# Shaping a minibinder against a BrnT family toxin

A phenylalanine on a β-strand is the landmark of this site on a BrnT family toxin from Pseudomonadota. It lies beside a patch of aliphatic side chains and a helix bearing aromatic and charged residues. All structures and outcomes described here were computed, and none was measured.

Target sequence: MKIEYDQNKREKTLLERGIDFARASEIFAGMHFTAEDCRQDYGEIRKITVGKLDARIVVMVWTPRGNGRRIISMRKANEREIKRFEKYLG

Starting binder, 67 residues: QKKKELKKKMAMMLAILDVLSDEVEDEEEKEEIFSELEKLRKNPSLEAIKEFFNKIGFNPESVSFNQ

Structure prediction before any mutation:
Amino acid sequence: MKIEYDQNKREKTLLERGIDFARASEIFAGMHFTAEDCRQDYGEIRKITVGKLDARIVVMVWTPRGNGRRIISMRKANEREIKRFEKYLG
Amino acid sequence: QKKKELKKKMAMMLAILDVLSDEVEDEEEKEEIFSELEKLRKNPSLEAIKEFFNKIGFNPESVSFNQ
């Protein structure tokens, strides 16, 4: 699976949040939840995935690109989100 | 067997609704959404959960759990 992204946004997110888009395949390889975002016509399918990176729960926005996936954004789950996933995932 | 899988599906959908609701940009709308989400958690049904997804702009039929 090929991971794509805007290099400047990857660097900014890594600097500001400590999360690297280039590691998205690790998130997809573990346990994760995905839902499709239909709030707008983005001109492309947009999906939100909740998974883990380095034992932290992360929220990732992405779109399919042929045989690969383009990462649009990544953030840490907030305290409320963490509590919900811990309780249901065990 | 079907009852067990339905409860698991509902639990997964309820868990992701917190994340999806946090993606709403308007803070006033978000506050109302979280108030309604708490009411949903007290008396959940699959139909009410799906209506909630549609209300906040996400496709309830697209929800997946991997691994």

In the starting model, the binder's first helix lay across the target's Phe33, Ile48, Val50, Val59 and Phe85, while its C-terminal strand paired with the target's His32 and Thr34. Each mutant carried substitutions in the binder and was compared with the incumbent, the best design up to that point.

## Met12Ala, Asp18Glu and Ser64Val

Together, Met12Ala, Asp18Glu and Ser64Val were predicted to strengthen binding, and this mutant became the incumbent. Ala12 still touched the target's Phe33, and Val64 kept the backbone hydrogen bond to Thr34. The longer Glu18 preserved the salt bridges to the target's Arg80 and Arg84 and also reached Glu81. Extra reach or valine's preference for strands may have helped, but neither was tested alone.

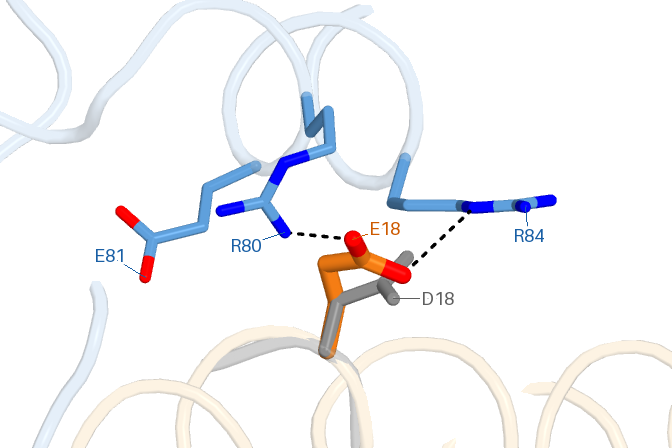
Asp18Glu beside the target's Arg80, Glu81 and Arg84, with the old side chain gray, the new one orange and target residues blue. Each close-up shows one of several predicted models, with close polar atoms joined by dashes; only those that persist from model to model count as bonds in the text.

## Glu23Arg

Glu23Arg was predicted to be strongly deleterious. This first-helix position kept its contact with the target's Ile48 and its hydrogen bond to the Arg39 backbone, but traded a salt bridge with Arg75 for a positive charge near Arg39. The binder's Asp22 and Asn59 also lost hydrogen bonds, suggesting a wider disturbance in this background.

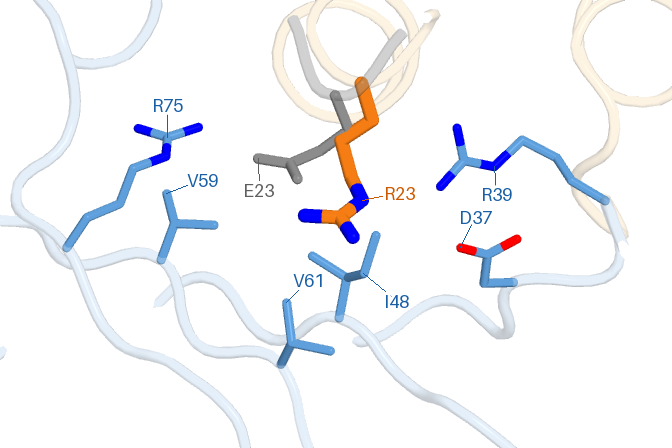
Glu23Arg with the target's Asp37, Arg39, Ile48 and Arg75.

## Val19Asn

With Val19Asn, predicted binding was far weaker, and the binder could not be placed reliably. Val19 had nestled against the target's Val50, Val59, Glu81 and Phe85. An amide would probably find too few hydrogen-bond partners in that largely nonpolar hollow.

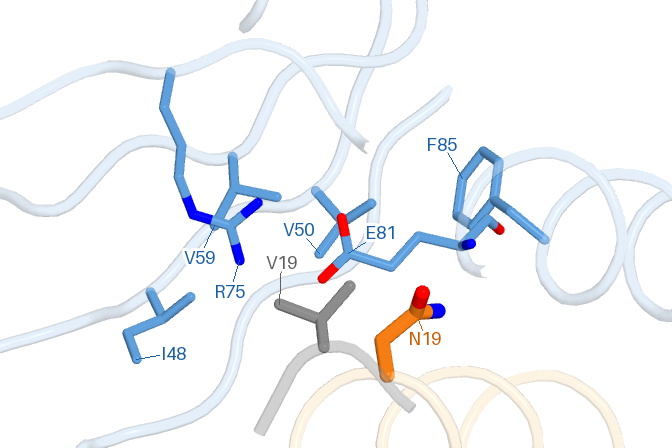
Val19Asn among the target's Val50, Val59, Glu81 and Phe85.

## Asn66His

Asn66His was predicted to be beneficial and was carried forward. Both residues lay against the target's His32 and paired with its backbone, while the binder's Glu38 lost a salt bridge to the target's Arg84. The contacts did not explain the gain.

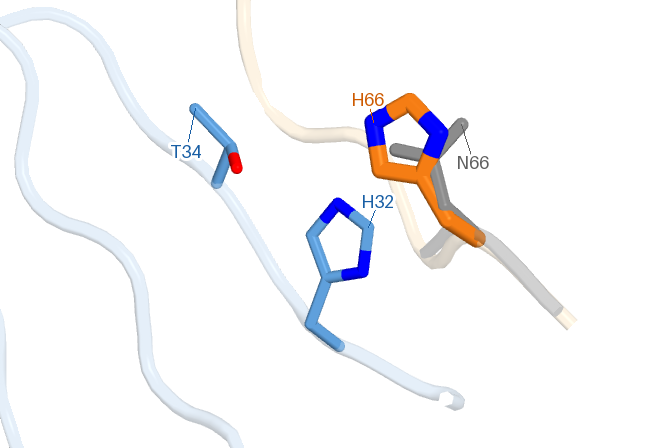
Asn66His beside the target's His32 and Thr34.

## Ala15Pro, Glu23Leu and Val64Leu

Combining Ala15Pro, Glu23Leu and Val64Leu was predicted to weaken binding greatly. Position 15 shifted from the target's Phe85 to Tyr88, and Leu23 touched Ile48 but lost the polar links to Arg39 and Arg75. Leu64 maintained the strand pairing. Proline may have distorted the first helix, though its share of the loss was not isolated.

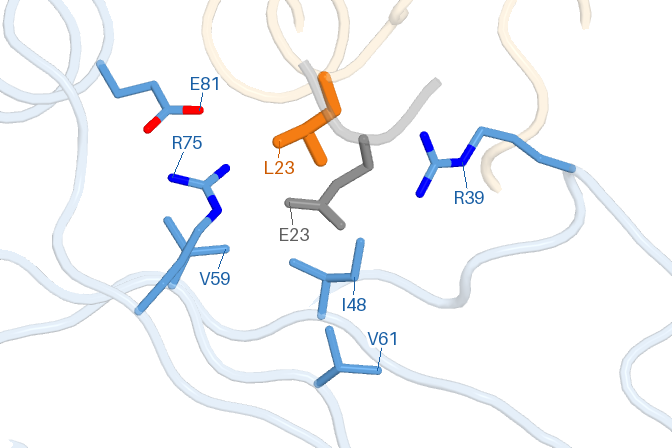
Glu23Leu near the target's Arg39, Ile48 and Arg75.

## Ala15Leu, Gly57Ser and Val63Ile

Predicted binding fell sharply with Ala15Leu, Gly57Ser and Val63Ile, leaving no dependable pose. Ala15 had faced the target's Phe85, the Gly57 loop had made backbone hydrogen bonds to Cys38 and Arg39, and Val63 had only grazed Thr34 and Ala35. Crowding at either of the two small residues was a plausible cause.

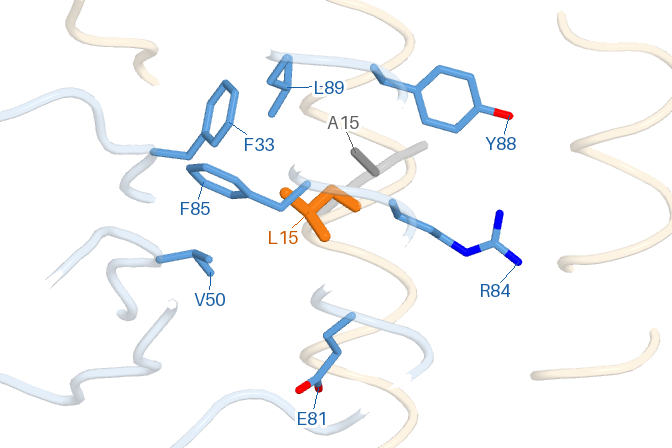
Ala15Leu with the target's Phe33, Arg84, Phe85 and Tyr88.

## Phe65Leu

Phe65Leu was predicted to be neutral, so the incumbent stayed. Leucine on the binder's strand retained the target's Met31 and Phe33 but gave up His32 and Tyr88. A smaller hydrophobe apparently sufficed.

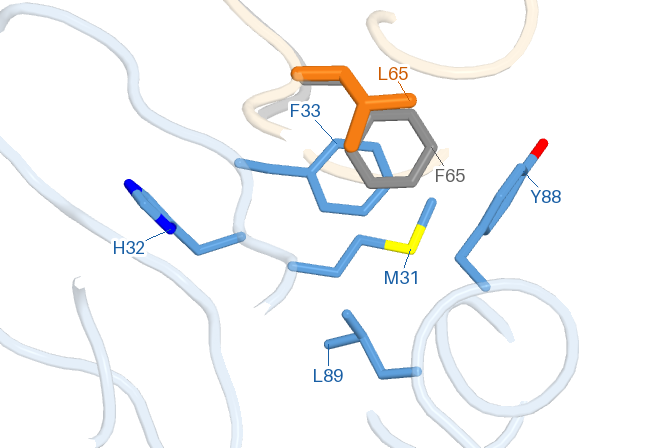
Phe65Leu against the target's Met31, His32, Phe33 and Tyr88.

## Ile16His

A much weaker interaction was predicted for Ile16His. Histidine kept isoleucine's contacts with the target's Phe33, Thr34 and Phe85 and added Ala35, while the binder's Phe65 lost Tyr88. Burying a rigid, polar ring in this greasy spot probably cost more than the added contact repaid.

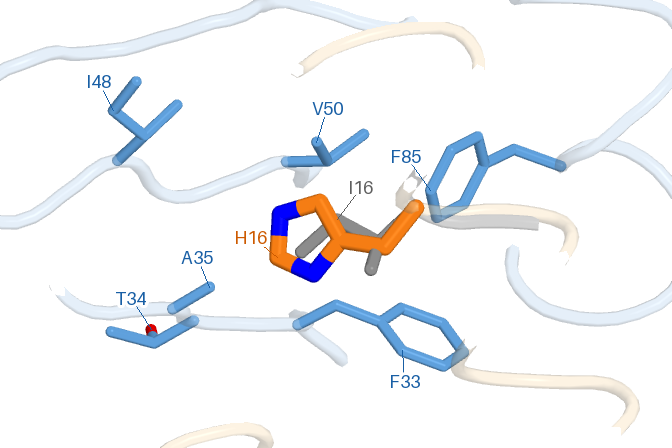
Ile16His among the target's Phe33, Thr34, Ala35 and Phe85.

## Leu20Ala, Phe34Asn and His66Pro

The mutant carrying Leu20Ala, Phe34Asn and His66Pro was predicted to bind far more weakly. Ala20 no longer reached the target's Ala35 and Ile48, and Asn34, on the second helix, lost Arg80. Pro66, which has no backbone NH, touched the target's Met31 and Phe33 but no longer paired with His32. Any of these losses could have contributed.

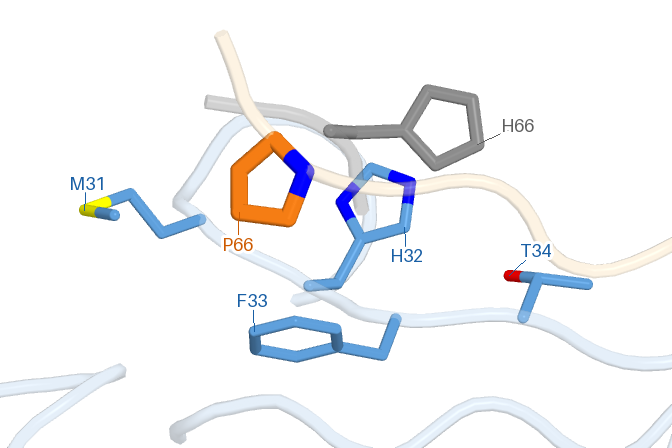
His66Pro alongside the target's Met31, His32, Phe33 and Thr34.

## Val19Lys, Asp22His and Gly57Asp

Val19Lys, Asp22His and Gly57Asp were jointly predicted to be highly deleterious, and the binder's placement became uncertain. Lysine put a charge at valine's nonpolar position, histidine replaced an aspartate linked to the target's Asn78 and Arg80, and aspartate enlarged the loop glycine. Their effects could not be separated.

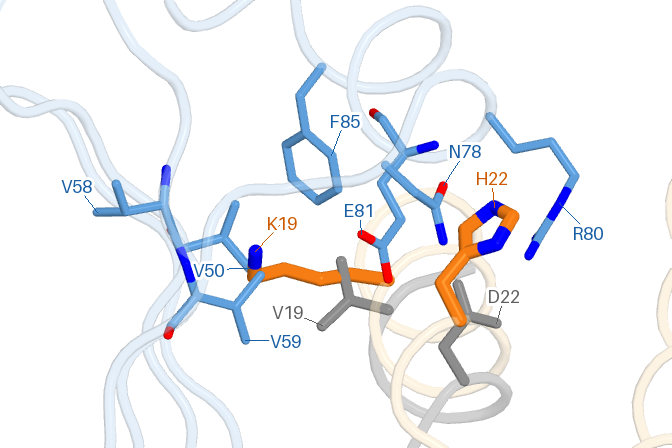
Val19Lys and Asp22His, laid onto the earlier design's pose, near the target's Val50, Val59, Asn78, Arg80, Glu81 and Phe85.

## Phe58Leu

Phe58Leu was predicted to weaken binding substantially. The loop leucine still met the target's Asp37 and Arg39 but fell short of Ile48. The binder's Leu20 also lost Ala35, and Glu23 lost Ile48 and its hydrogen bond to Arg39, so the ring may have braced this whole corner.

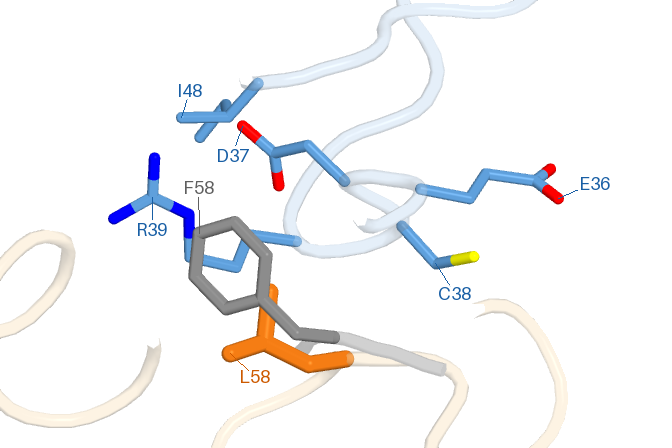
Phe58Leu beside the target's Asp37, Arg39 and Ile48.

## Ala12Lys

Ala12Lys left predicted binding essentially unchanged and was not kept. Lysine retained the target's Phe33 and gained Tyr88, which the binder's Phe65 relinquished. Its long stem could presumably lie along the rings with the charge in solvent.

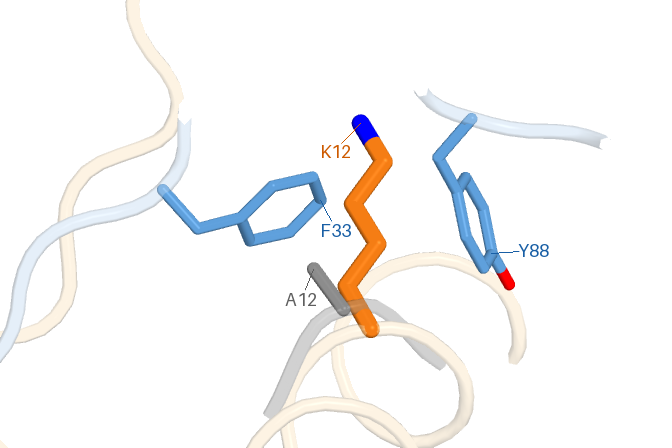
Ala12Lys next to the target's Phe33 and Tyr88.

## Phe34Glu

For Phe34Glu, predicted binding was much weaker. Phenylalanine had rested against the target's Arg80, which glutamate only brushed despite its complementary charge. The binder's Ile16, Glu18 and Leu20 also lost contacts, hinting that the ring helped position the first helix.

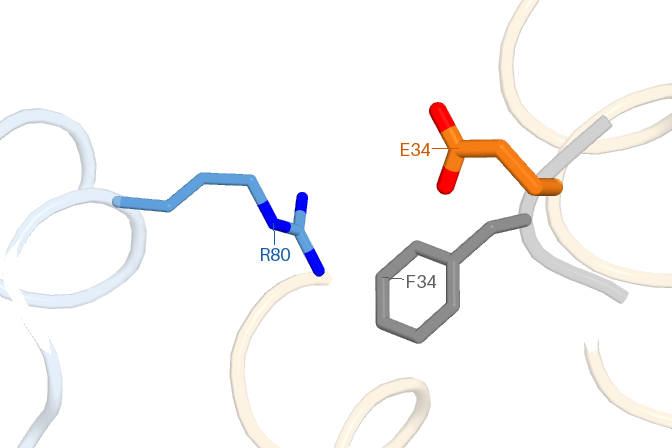
Phe34Glu near the target's Arg80.

## Ile16Leu, Val19Asp and Phe65Met

Ile16Leu, Val19Asp and Phe65Met together were predicted to be severely deleterious. Of their former target partners, Leu16 kept only Phe85 and Met65 only Phe33. Asp19 formed a salt bridge with the target's Arg84 but left Val50 and Val59 and sat near the like-charged Glu81. This fitted a need for a nonpolar residue at 19, without excluding harm from the other substitutions.

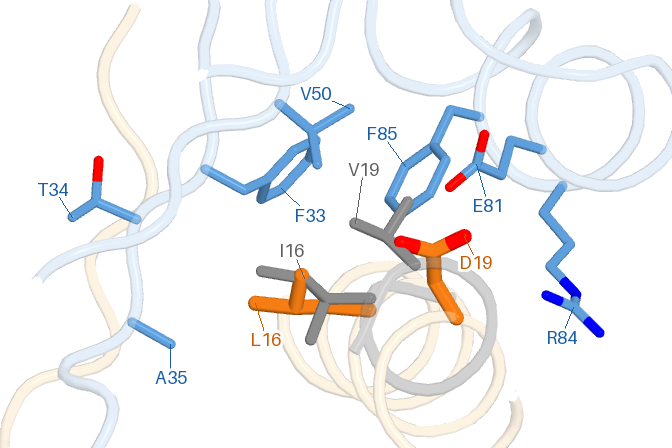
Val19Asp and Ile16Leu with the target's Phe33, Val50, Glu81, Arg84 and Phe85.

## Leu20Gly

A large drop in predicted binding followed Leu20Gly. Glycine abandoned the target's Ala35 and Ile48 and scarcely met Arg39, while the binder's Glu18 and Glu23 lost polar links. Removing the side chain probably left a gap, and glycine may also have loosened the helix.

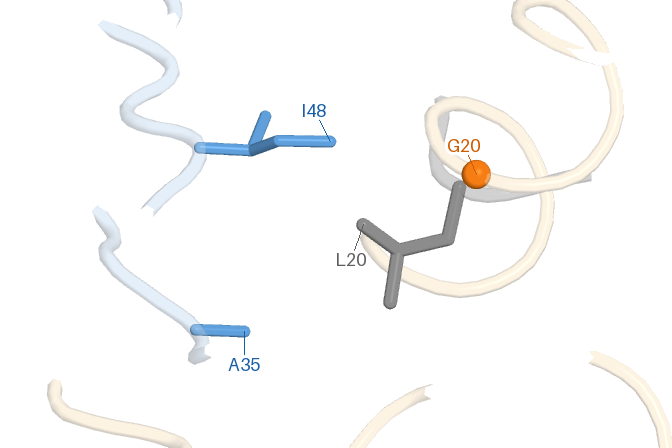
Leu20Gly opposite the target's Ala35 and Ile48.

## Ile16Met, Asp22Asn and Glu23Arg

Predicted binding was stronger with Ile16Met, Asp22Asn and Glu23Arg, making this mutant the incumbent. Met16 kept the target's Phe33 and Phe85 and exchanged Thr34 for Val50. Asn22 gave up its links to the target's Asn78 and Arg80 but removed a negative charge beside Glu81. Arg23 again sat near the target's Arg39 and lacked the Arg75 salt bridge, but now paired with Asp37. Since Glu23Arg alone had fared poorly in an earlier background, its effect seemed to depend on context, and no single substitution could be credited.

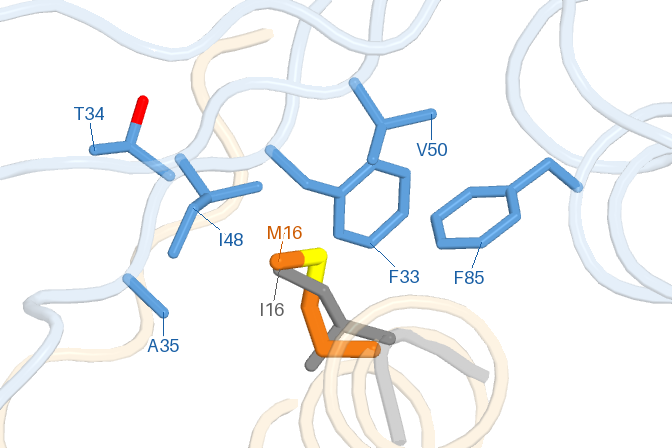
Ile16Met among the target's Phe33, Thr34, Val50 and Phe85.

## Lys8Arg, Met16His and Val63Ala

Lys8Arg, Met16His and Val63Ala were predicted to weaken binding markedly. Position 8 stayed clear of the target, and position 63 remained peripheral. His16 gained the target's Thr34, Ala35 and a hydrogen bond to the Ile48 backbone, but lost Val50. Given the Ile16His result, histidine was the likeliest cause.

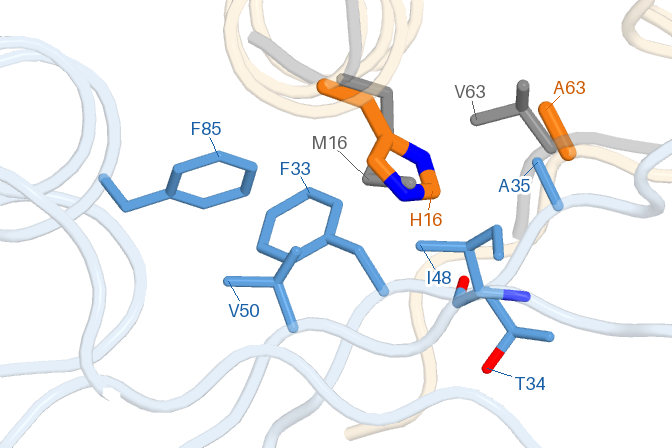
Met16His and Val63Ala with the target's Phe33, Thr34, Ala35, Ile48, Val50 and Phe85.

## The resulting design

The best design carried Met12Ala, Ile16Met, Asp18Glu, Asp22Asn, Glu23Arg, Ser64Val and Asn66His. Its predicted binding was far stronger than that of the start, with a confidently modelled interface.

Final binder: QKKKELKKKMAAMLAMLEVLSNRVEDEEEKEEIFSELEKLRKNPSLEAIKEFFNKIGFNPESVVFHQ

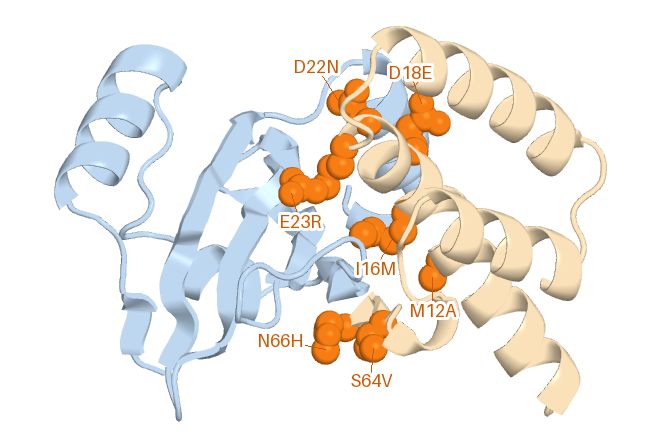
The final complex, with the target pale blue, the binder pale orange and side chains that differ from the start as orange spheres.

## What this target wants

The predictions favored a nonpolar face on the binder's first helix: methionine or isoleucine at 16 against the target's Phe33 and Phe85, valine at 19 against Val50 and Val59, and leucine at 20 against Ala35 and Ile48. They also favored phenylalanine at binder positions 34 and 58, whereas 65 accepted leucine and 12 accepted lysine.

Around that core, the favored design placed Glu18 by the target's Arg80 and Arg84 and paired Val64 and His66 with the target's strand. Arg23 was favored only in the company of Met16 and Asn22.

The predictions argued against histidine at 16, polar or charged residues at 19, and shrinking Leu20. More tentatively, because these were tested only in combinations, they favored keeping Ala15 and Gly57 small and avoiding proline in the binding helix and strand.